The target was a translation elongation factor EFTu-like domain-containing protein, modelled with this sequence: MPELLVGTVSDYFAHPGVAGIDLIDQLKVGDTIRIEGHTTDFEQEVNSIQINHANLTEAKAGDSVGIRVCDRVRPGDMVYKVT

The starting binder was a nanobody (VHH): EVQLVESGGGLVQPGGSLRLSCAASGFSFSTSRFIHWVRRAPGKGEELVARIHPRLGVTYYADSVKGRFTISADISKNTAYLQMNSLRVEDTAVYYCARLRPGWDDGSFYLVISHWGQGTLVTVSS

The predicted pose of the binder on its target:
Amino acid sequence: MPELLVGTVSDYFAHPGVAGIDLIDQLKVGDTIRIEGHTTDFEQEVNSIQINHANLTEAKAGDSVGIRVCDRVRPGDMVYKVT
Amino acid sequence: EVQLVESGGGLVQPGGSLRLSCAASGFSFSTSRFIHWVRRAPGKGEELVARIHPRLGVTYYADSVKGRFTISADISKNTAYLQMNSLRVEDTAVYYCARLRPGWDDGSFYLVISHWGQGTLVTVSS
Repeated sequence: MPELLVGTVSDYFAHPGVAGIDLIDQLKVGDTIRIEGHTTDFEQEVNSIQINHANLTEAKAGDSVGIRVCDRVRPGDMVYKVT
Repeated sequence: EVQLVESGGGLVQPGGSLRLSCAASGFSFSTSRFIHWVRRAPGKGEELVARIHPRLGVTYYADSVKGRFTISADISKNTAYLQMNSLRVEDTAVYYCARLRPGWDDGSFYLVISHWGQGTLVTVSS
């Protein structure tokens, strides 16, 4: 169950099912992430990453990204990469 | 309601140093969002200079300032700082402290500046 903290949720767009995430470490399409908070605890694969209207396969520490999520998340939720 | 107040700008010779401050009110720096220093040079657009995740204590810099500038935050004072060393003429700009808001439009994710202060002028000249 090794996990690396990679960021925090900054916002959630319910209609498209997208989380805004401020990253402190690298994240790639195909990675497995766990999102955990007071009301949130689930794992999913990263299937899409967007930065400023562009679709990317990889994002780095310091990026603010949009990621489709399979369930509701809340600002402040922790995002871990499962390693 | 949300306010950001920059201070510490001034006139300095090349090679000099300045320390900028950004006092925040209406929200806490212990949030889960990046806080940014942005600058606008005369006749140019905005450049992201540095950002910090105050809750996690992680910092990032534009290549143009890396090694010369240091961003920091004091959560107990709800204040961010930008220490600028080895200043160059091209660093001349109005410096803003900014909070960005993510948005979703037309199927894509983007960032906009949701709040920023009045700015503080830094002039680097002989």

The site lay across the target's strands and adjoining loops. The binder's CDR1 met a polar stretch including target Thr8, Ser10, Asp11 and Asp22, while CDR2 covered target Leu5, Ile24 and Gly62. CDR3 spread from target Phe13, Pro16 and Val18, across Gly20 and Gly66, to the loop bearing Gln50 and His53.

Numbering is sequential along each chain, not by an antibody scheme, and both starting chains have a His53. All structures were computer models, and the effects on binding were predicted from them, not measured. Each design was made from the baseline, the best design up to that point, and compared with it.

## Design 1: Pro102Gln

The CDR3 swap Pro102Gln left predicted binding about the same. Proline had rested against target Asp11 and Phe13; glutamine instead hydrogen-bonded to Ser10 and Asp22 and touched Gly20. Trading packing for polar bonds apparently came out even, and the starting sequence remained the baseline.

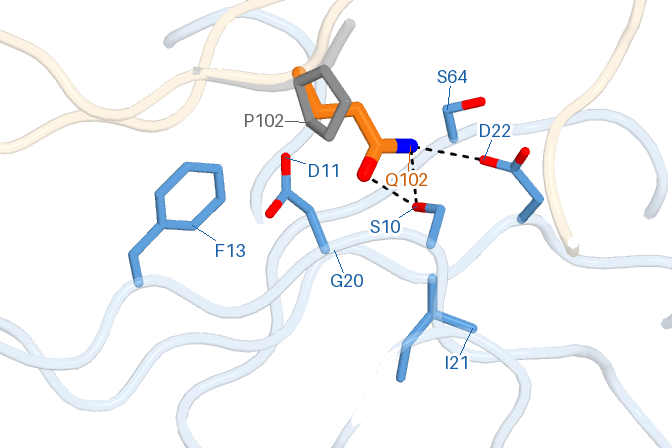
Pro102Gln, with the old side chain in gray, the new one in orange, and target residues including Ser10, Phe13 and Asp22 in blue. In every panel, a dashed line is a polar contact in that particular model; the discussion ignores those that don't recur across predictions.

## Design 2: Tyr110Leu

With Tyr110Leu, further along CDR3, the nanobody was predicted to bind worse. Tyrosine had lain against target His53, and with leucine the complex could not be modelled reliably. A branched aliphatic group may be a poor substitute for a flat ring beside that histidine.

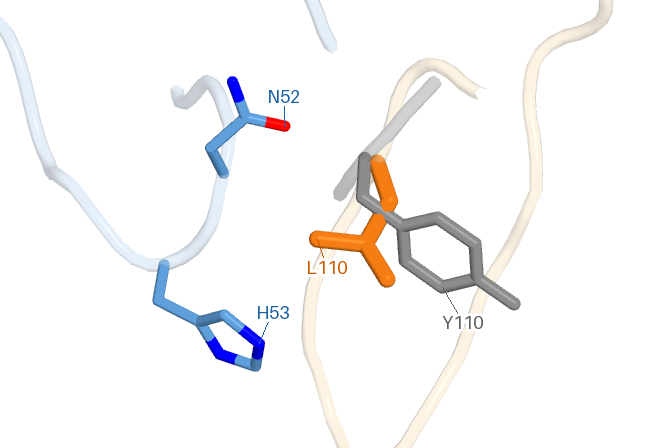
Tyr110Leu beside target Asn52 and His53.

## Design 3: Phe34Leu/Arg51Ser

Phe34Leu/Arg51Ser, spanning CDR1 and CDR2, underperformed in silico. Binder Phe34 had covered target Asp22 and Gly62, while binder Arg51 had hydrogen-bonded to that glycine's backbone. The variant had no dependable binding mode, and this design alone could not assign the loss to either swap.

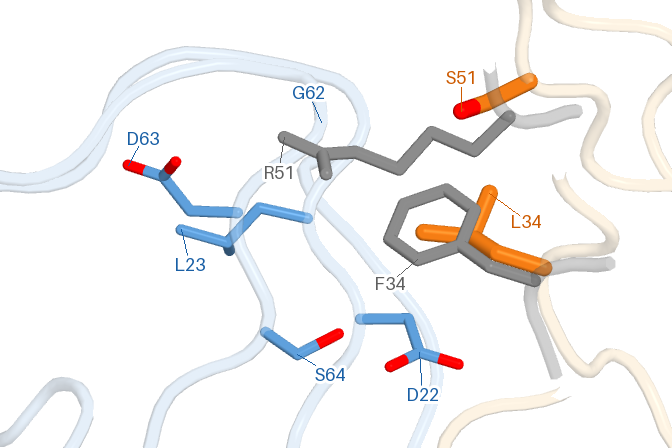
Phe34Leu/Arg51Ser with target Asp22, Gly62 and Asp63.

## Design 4: Ser32Asn

The predicted effect of Ser32Asn in CDR1 was neutral. Serine had made hydrogen bonds with target Thr8 and the backbone of Val9 and Gly76, whereas asparagine merely leaned on Gly76. That small network therefore seemed to contribute little, and the baseline stayed as it was.

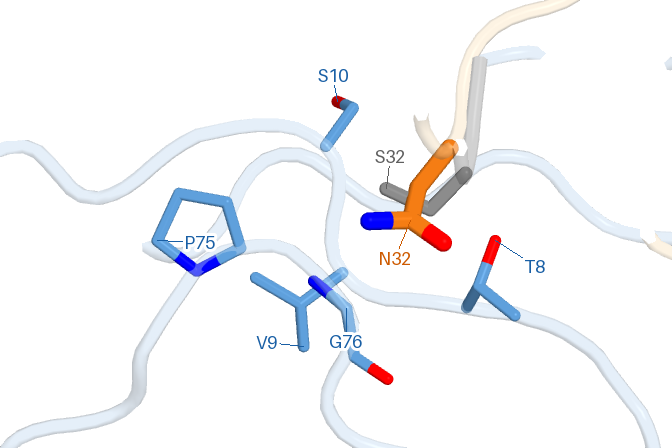
Ser32Asn near target Thr8, Val9 and Gly76.

## Design 5: His53Gln/Val58Phe

The CDR2 pair His53Gln/Val58Phe was expected to leave affinity about unchanged and was not kept. Binder His53 had hydrogen-bonded to target Thr8 and touched Ile24; glutamine only grazed Thr8. Phenylalanine kept valine's contact with target Ile24 and added Leu5. Elsewhere, binder Ser32 let go of target Thr8, and binder Arg33 gained a salt bridge to target Asp22. Gains and losses may have cancelled.

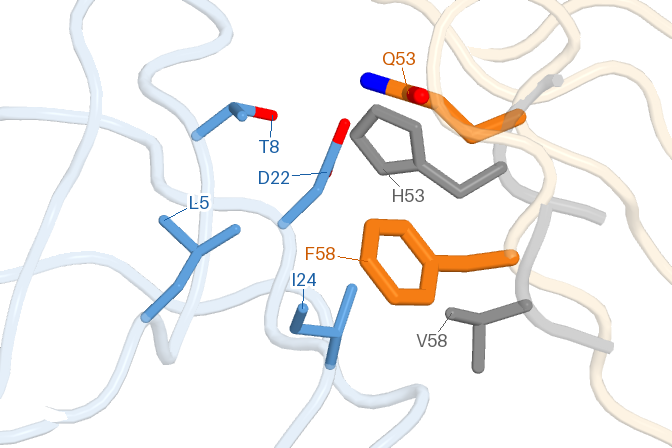
His53Gln/Val58Phe with target Leu5, Thr8 and Ile24.

## Design 6: Ser108Asp

Ser108Asp in CDR3 performed about like the baseline in silico and did not replace it. Like serine, aspartate sat against target His53 and hydrogen-bonded to it. Either short polar side chain seemed adequate, with no evident benefit from the charge.

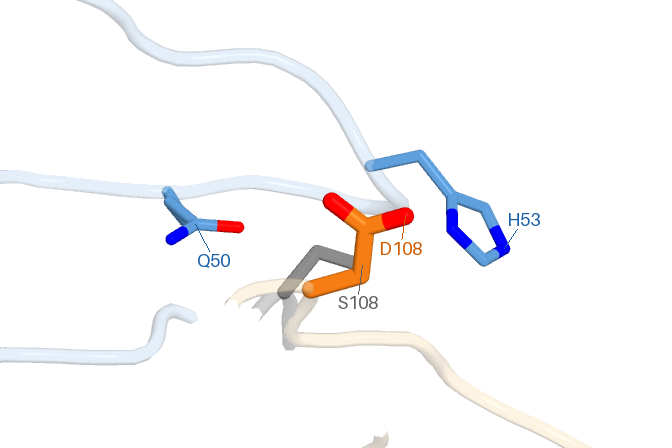
Ser108Asp beside target Gln50 and His53.

## Design 7: Leu56Ile

Leu56Ile in CDR2 made no real difference to predicted binding, so leucine stayed. Both isomers covered target Leu5 and Ile24, as one would expect of similarly sized hydrophobic groups on a nonpolar patch. Binder His53 also settled against target Thr8, without apparent benefit.

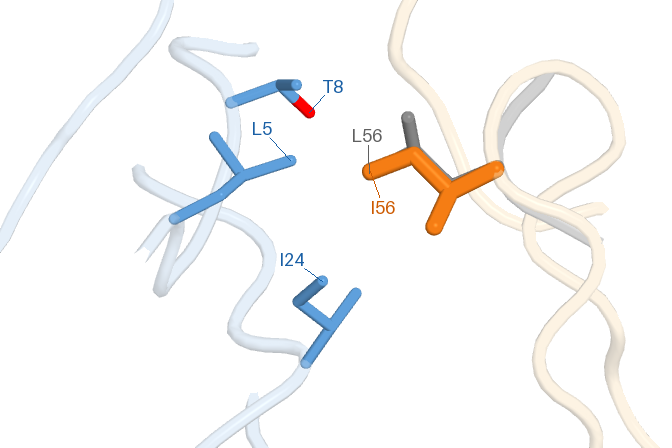
Leu56Ile with target Leu5, Thr8 and Ile24.

## Design 8: Val58Met/Phe109Asn

Val58Met/Phe109Asn, in CDR2 and CDR3, was expected to reduce affinity. Valine had touched target Ile24, while phenylalanine had lain across Phe13, Gly20, Gln50 and Ser64 through Gly66, its backbone bonded to target Gln50 and His53. The variant could not be placed with confidence. Glycines leave room for a ring that a small amide would fill poorly, making Phe109Asn the likelier cause, though neither swap was tested alone.

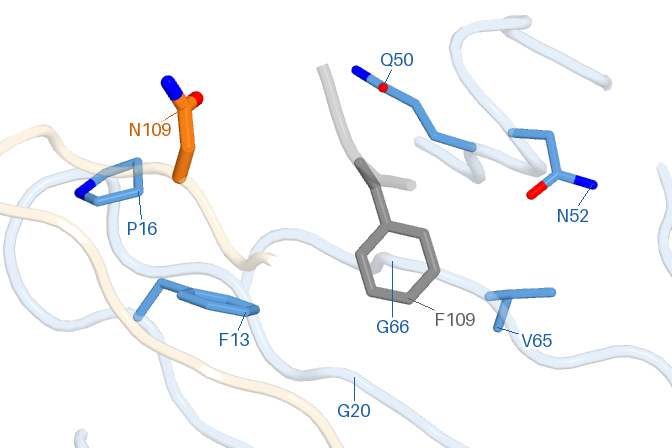
Phe109Asn, laid onto the earlier design's pose, among target Phe13, Gly20, Gln50 and Gly66.

## Design 9: Tyr110Phe

With Tyr110Phe, the nanobody was predicted to bind about as well as before, and the baseline held. Phenylalanine preserved tyrosine's contact with target His53. Taken with the leucine result, this suggested that the ring mattered and the hydroxyl was dispensable.

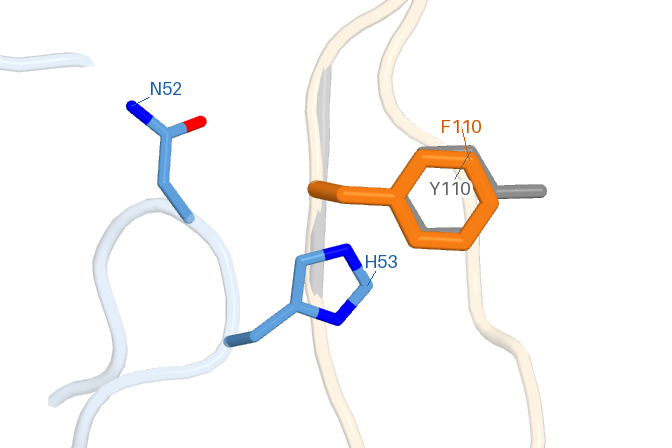
Tyr110Phe next to target Asn52 and His53.

## Design 10: Trp104Tyr

Trp104Tyr in CDR3 was expected to enhance affinity, and it became the new baseline. Tyrosine occupied the same hydrophobic patch as tryptophan, formed by target Phe13, Pro16 and Val18. The only added contact, binder His53 against target Thr8, had also appeared with the neutral Leu56Ile. The smaller ring may have fitted more comfortably, but the contacts did not explain the gain.

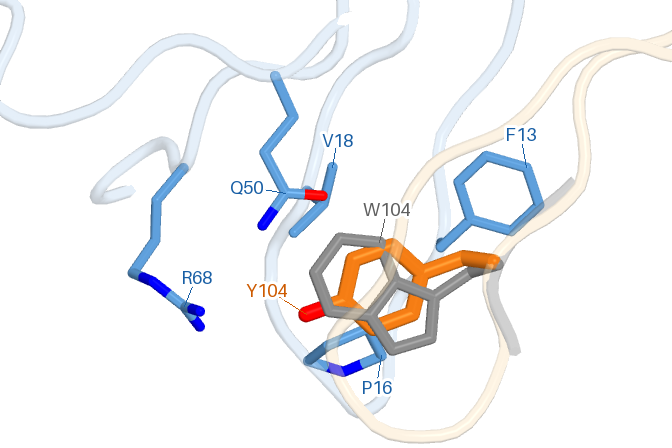
Trp104Tyr with target Phe13, Pro16 and Val18.

## Design 11: Pro102Trp

Added to the Tyr104 baseline, Pro102Trp had a negative predicted effect. Tryptophan kept proline's contacts with target Asp11 and Phe13, hydrogen-bonded to Ser10, and reached Gly20 and Ser64 through Gly66. Binder Phe109 already used that last surface, and binder Tyr104 lost touch with target Val18. The large ring may have crowded its own loop, which also lost proline's stiffness.

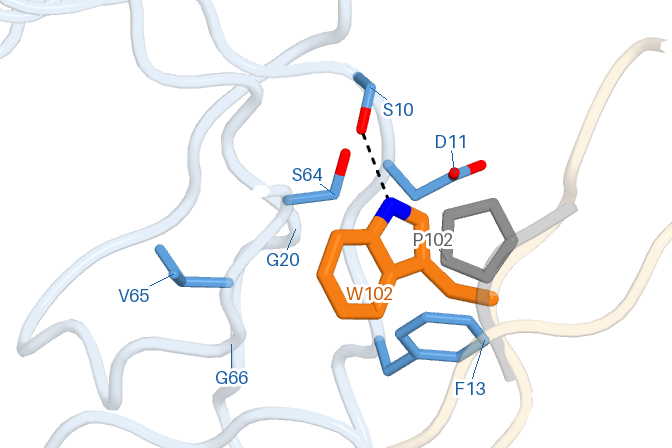
Pro102Trp among target Ser10, Phe13, Gly20 and Ser64.

## Design 12: Ser32Leu/Tyr104Phe

Ser32Leu/Tyr104Phe underperformed the baseline in silico. Leucine gave up serine's hold on target Thr8 and found no lasting partner, while neighbouring binder Arg33 lost its salt bridge to target Asp11. Phenylalanine, like tyrosine, still met target Phe13, Pro16 and Val18. The disturbance in CDR1, the missing hydroxyl, or both could have been responsible.

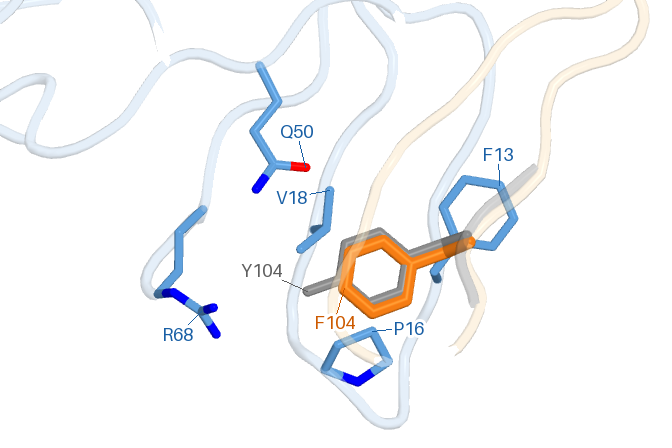
Tyr104Phe against target Phe13, Pro16 and Val18.

## Design 13: Phe34Leu

Phe34Leu, this time alone, was predicted to bind worse. Phenylalanine had covered target Asp22 and Gly62 and bonded to Asp22 through its backbone; with leucine, no trustworthy arrangement emerged. The swap was thus unfavorable even with binder Arg51 intact, perhaps because a broad ring lies better over the surface beside a glycine.

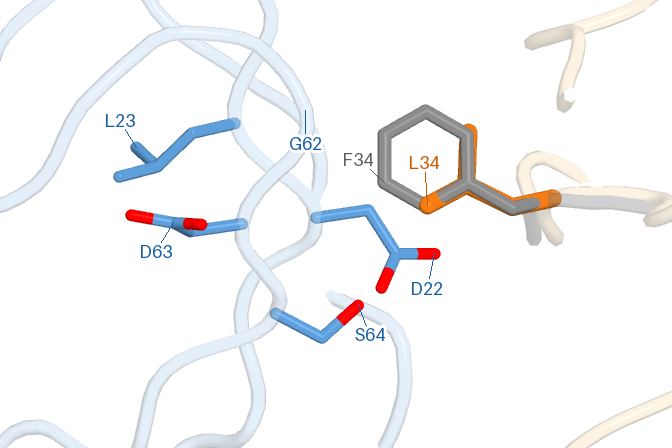
Phe34Leu near target Asp22 and Gly62.

## Design 14: Leu56Phe/Gly107Asp

Leu56Phe/Gly107Asp, in CDR2 and CDR3, outperformed the baseline in silico by a wide margin, and both swaps were carried forward. Phenylalanine covered target Leu5 and Ile24 as leucine had, and aspartate kept glycine's backbone hydrogen bond to target Gln50.

The contacts changed elsewhere. Binder Arg33 moved its salt bridge from target Asp11 to Asp22, binder Arg51 gained one with target Asp63, and binder Val58 reached target Ala61, while binder Ser32 left target Thr8. A larger hydrophobic face or a less flexible CDR3 might have seated the nanobody better, but the two contributions could not be separated.

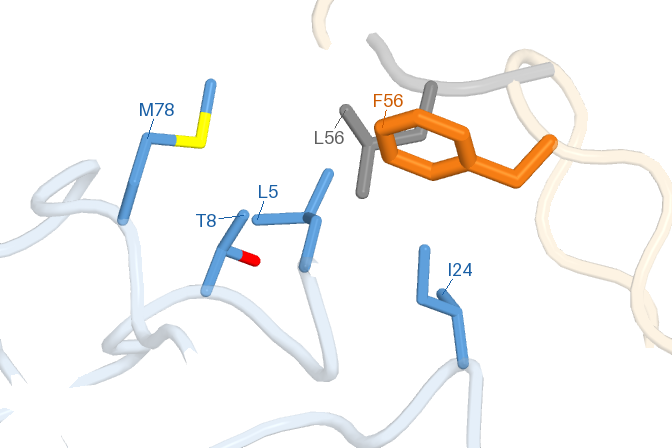
Leu56Phe with target Leu5, Ile24 and Met78.

## Design 15: Tyr110Glu

On the new baseline, Tyr110Glu was expected to reduce affinity sharply. The ring that had rested on target His53 was gone, and modelling gave no convincing complex. A flexible carboxylate apparently could not replace aromatic packing, even next to a histidine.

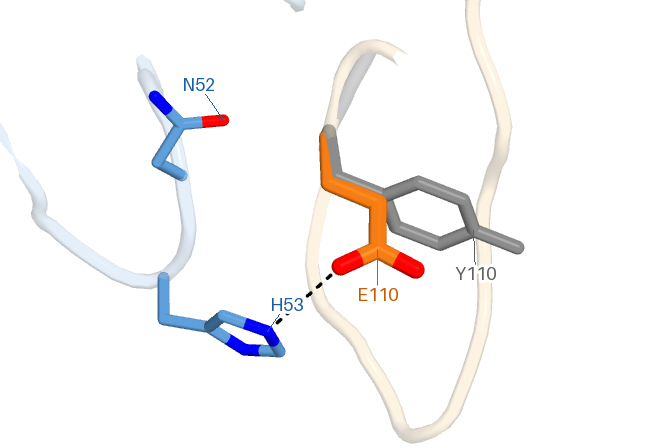
Tyr110Glu beside target Asn52 and His53.

## Design 16: Pro102Phe

The predicted effect of Pro102Phe was strongly negative. In this baseline, proline touched target Ser10, Asp11 and Phe13. Phenylalanine kept the last two, added a backbone hydrogen bond to Asp11 and extended to Gly20 and Ser64, while binder Phe109 lost target Ser64. New contacts by binder Arg33 and Phe56 did not compensate. As with tryptophan, a bulky ring here seemed to compete with Phe109 for space.

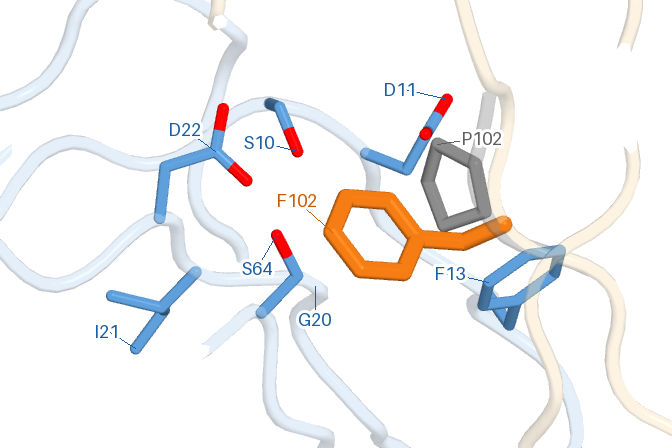
Pro102Phe among target Asp11, Phe13, Gly20 and Ser64.

## Design 17: Thr59His/Tyr104Arg

With Thr59His/Tyr104Arg, the nanobody was predicted to bind far worse. The CDR2 threonine had only brushed target Ala61, whereas tyrosine had covered Phe13, Pro16 and Val18. The variant's placement was too uncertain to interpret. Putting a charge on that hydrophobic patch was the more plausible cause, although the histidine could not be excluded.

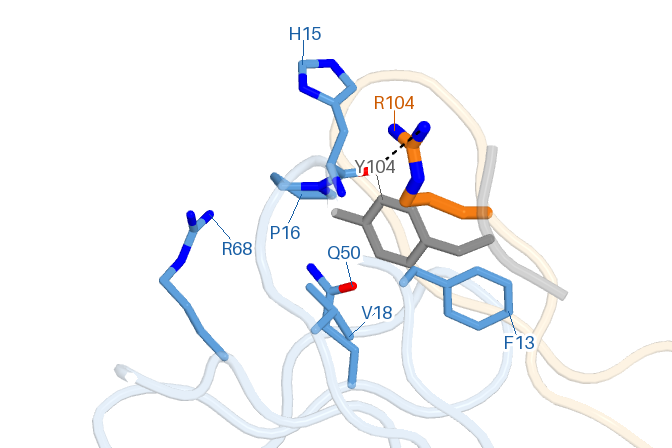
Tyr104Arg with target Phe13, Pro16, Val18 and Arg68.

## Design 18: Ser108Thr/Tyr110Asn

Ser108Thr/Tyr110Asn underperformed badly in silico. Threonine touched target His53 but lacked serine's hydrogen bond to it, and asparagine only skimmed target Asn52 and His53, where tyrosine had lain against the histidine. Binder Phe109 gained contact with target Phe13, to no evident advantage. The result fitted a need for a ring at binder position 110, though the lost hydrogen bond may also have counted.

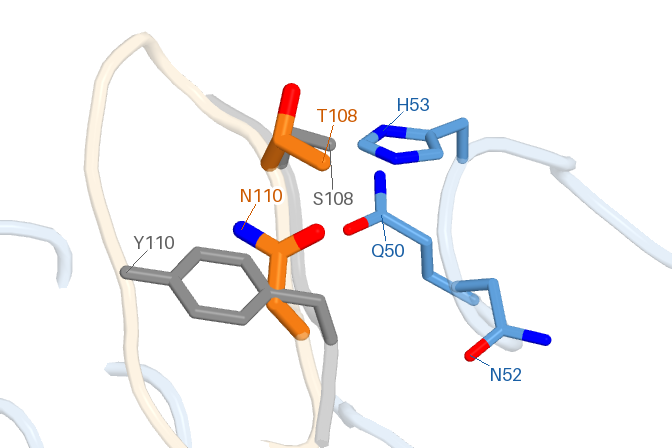
Ser108Thr/Tyr110Asn beside target Gln50, Asn52 and His53.

## The best design

Design 14 was the best overall. It carried Leu56Phe/Trp104Tyr/Gly107Asp, had a confidently modelled interface, and was predicted to bind far better than the starting nanobody.

Its sequence was: EVQLVESGGGLVQPGGSLRLSCAASGFSFSTSRFIHWVRRAPGKGEELVARIHPRFGVTYYADSVKGRFTISADISKNTAYLQMNSLRVEDTAVYYCARLRPGYDDDSFYLVISHWGQGTLVTVSS

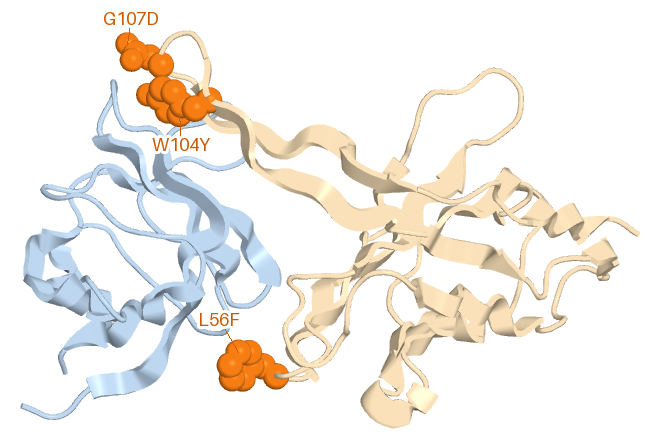
The whole final complex, with the target in pale blue, the binder in pale orange, and side chains that differ from the start as orange spheres.

## What this target wants

The predictions favored an aromatic CDR3. Binder Tyr104 suited target Phe13, Pro16 and Val18 better than tryptophan did. Binder Phe109 filled the surface around target Gly20 and Gly66, and either tyrosine or phenylalanine served at position 110 against target His53. Among those rings, the models accepted proline or glutamine at 102 and a short hydrogen-bonding residue, serine or aspartate, at 108.

Outside CDR3, the favored interface had binder Phe34 over target Asp22 and Gly62, with binder Arg33 and Arg51 paired to target Asp22 and Asp63. Hydrophobic residues at binder positions 56 and 58 covered the patch around target Ile24. Binder Phe56 and Asp107 are best kept together, since their predicted gain was seen only as a pair.

On the binder, the predictions argued against nonaromatic residues at 110, leucine at 34 and bulky rings at 102, even when those rings added contacts. Asparagine at 109 and arginine at 104 also looked unfavorable, though each was seen only alongside another swap.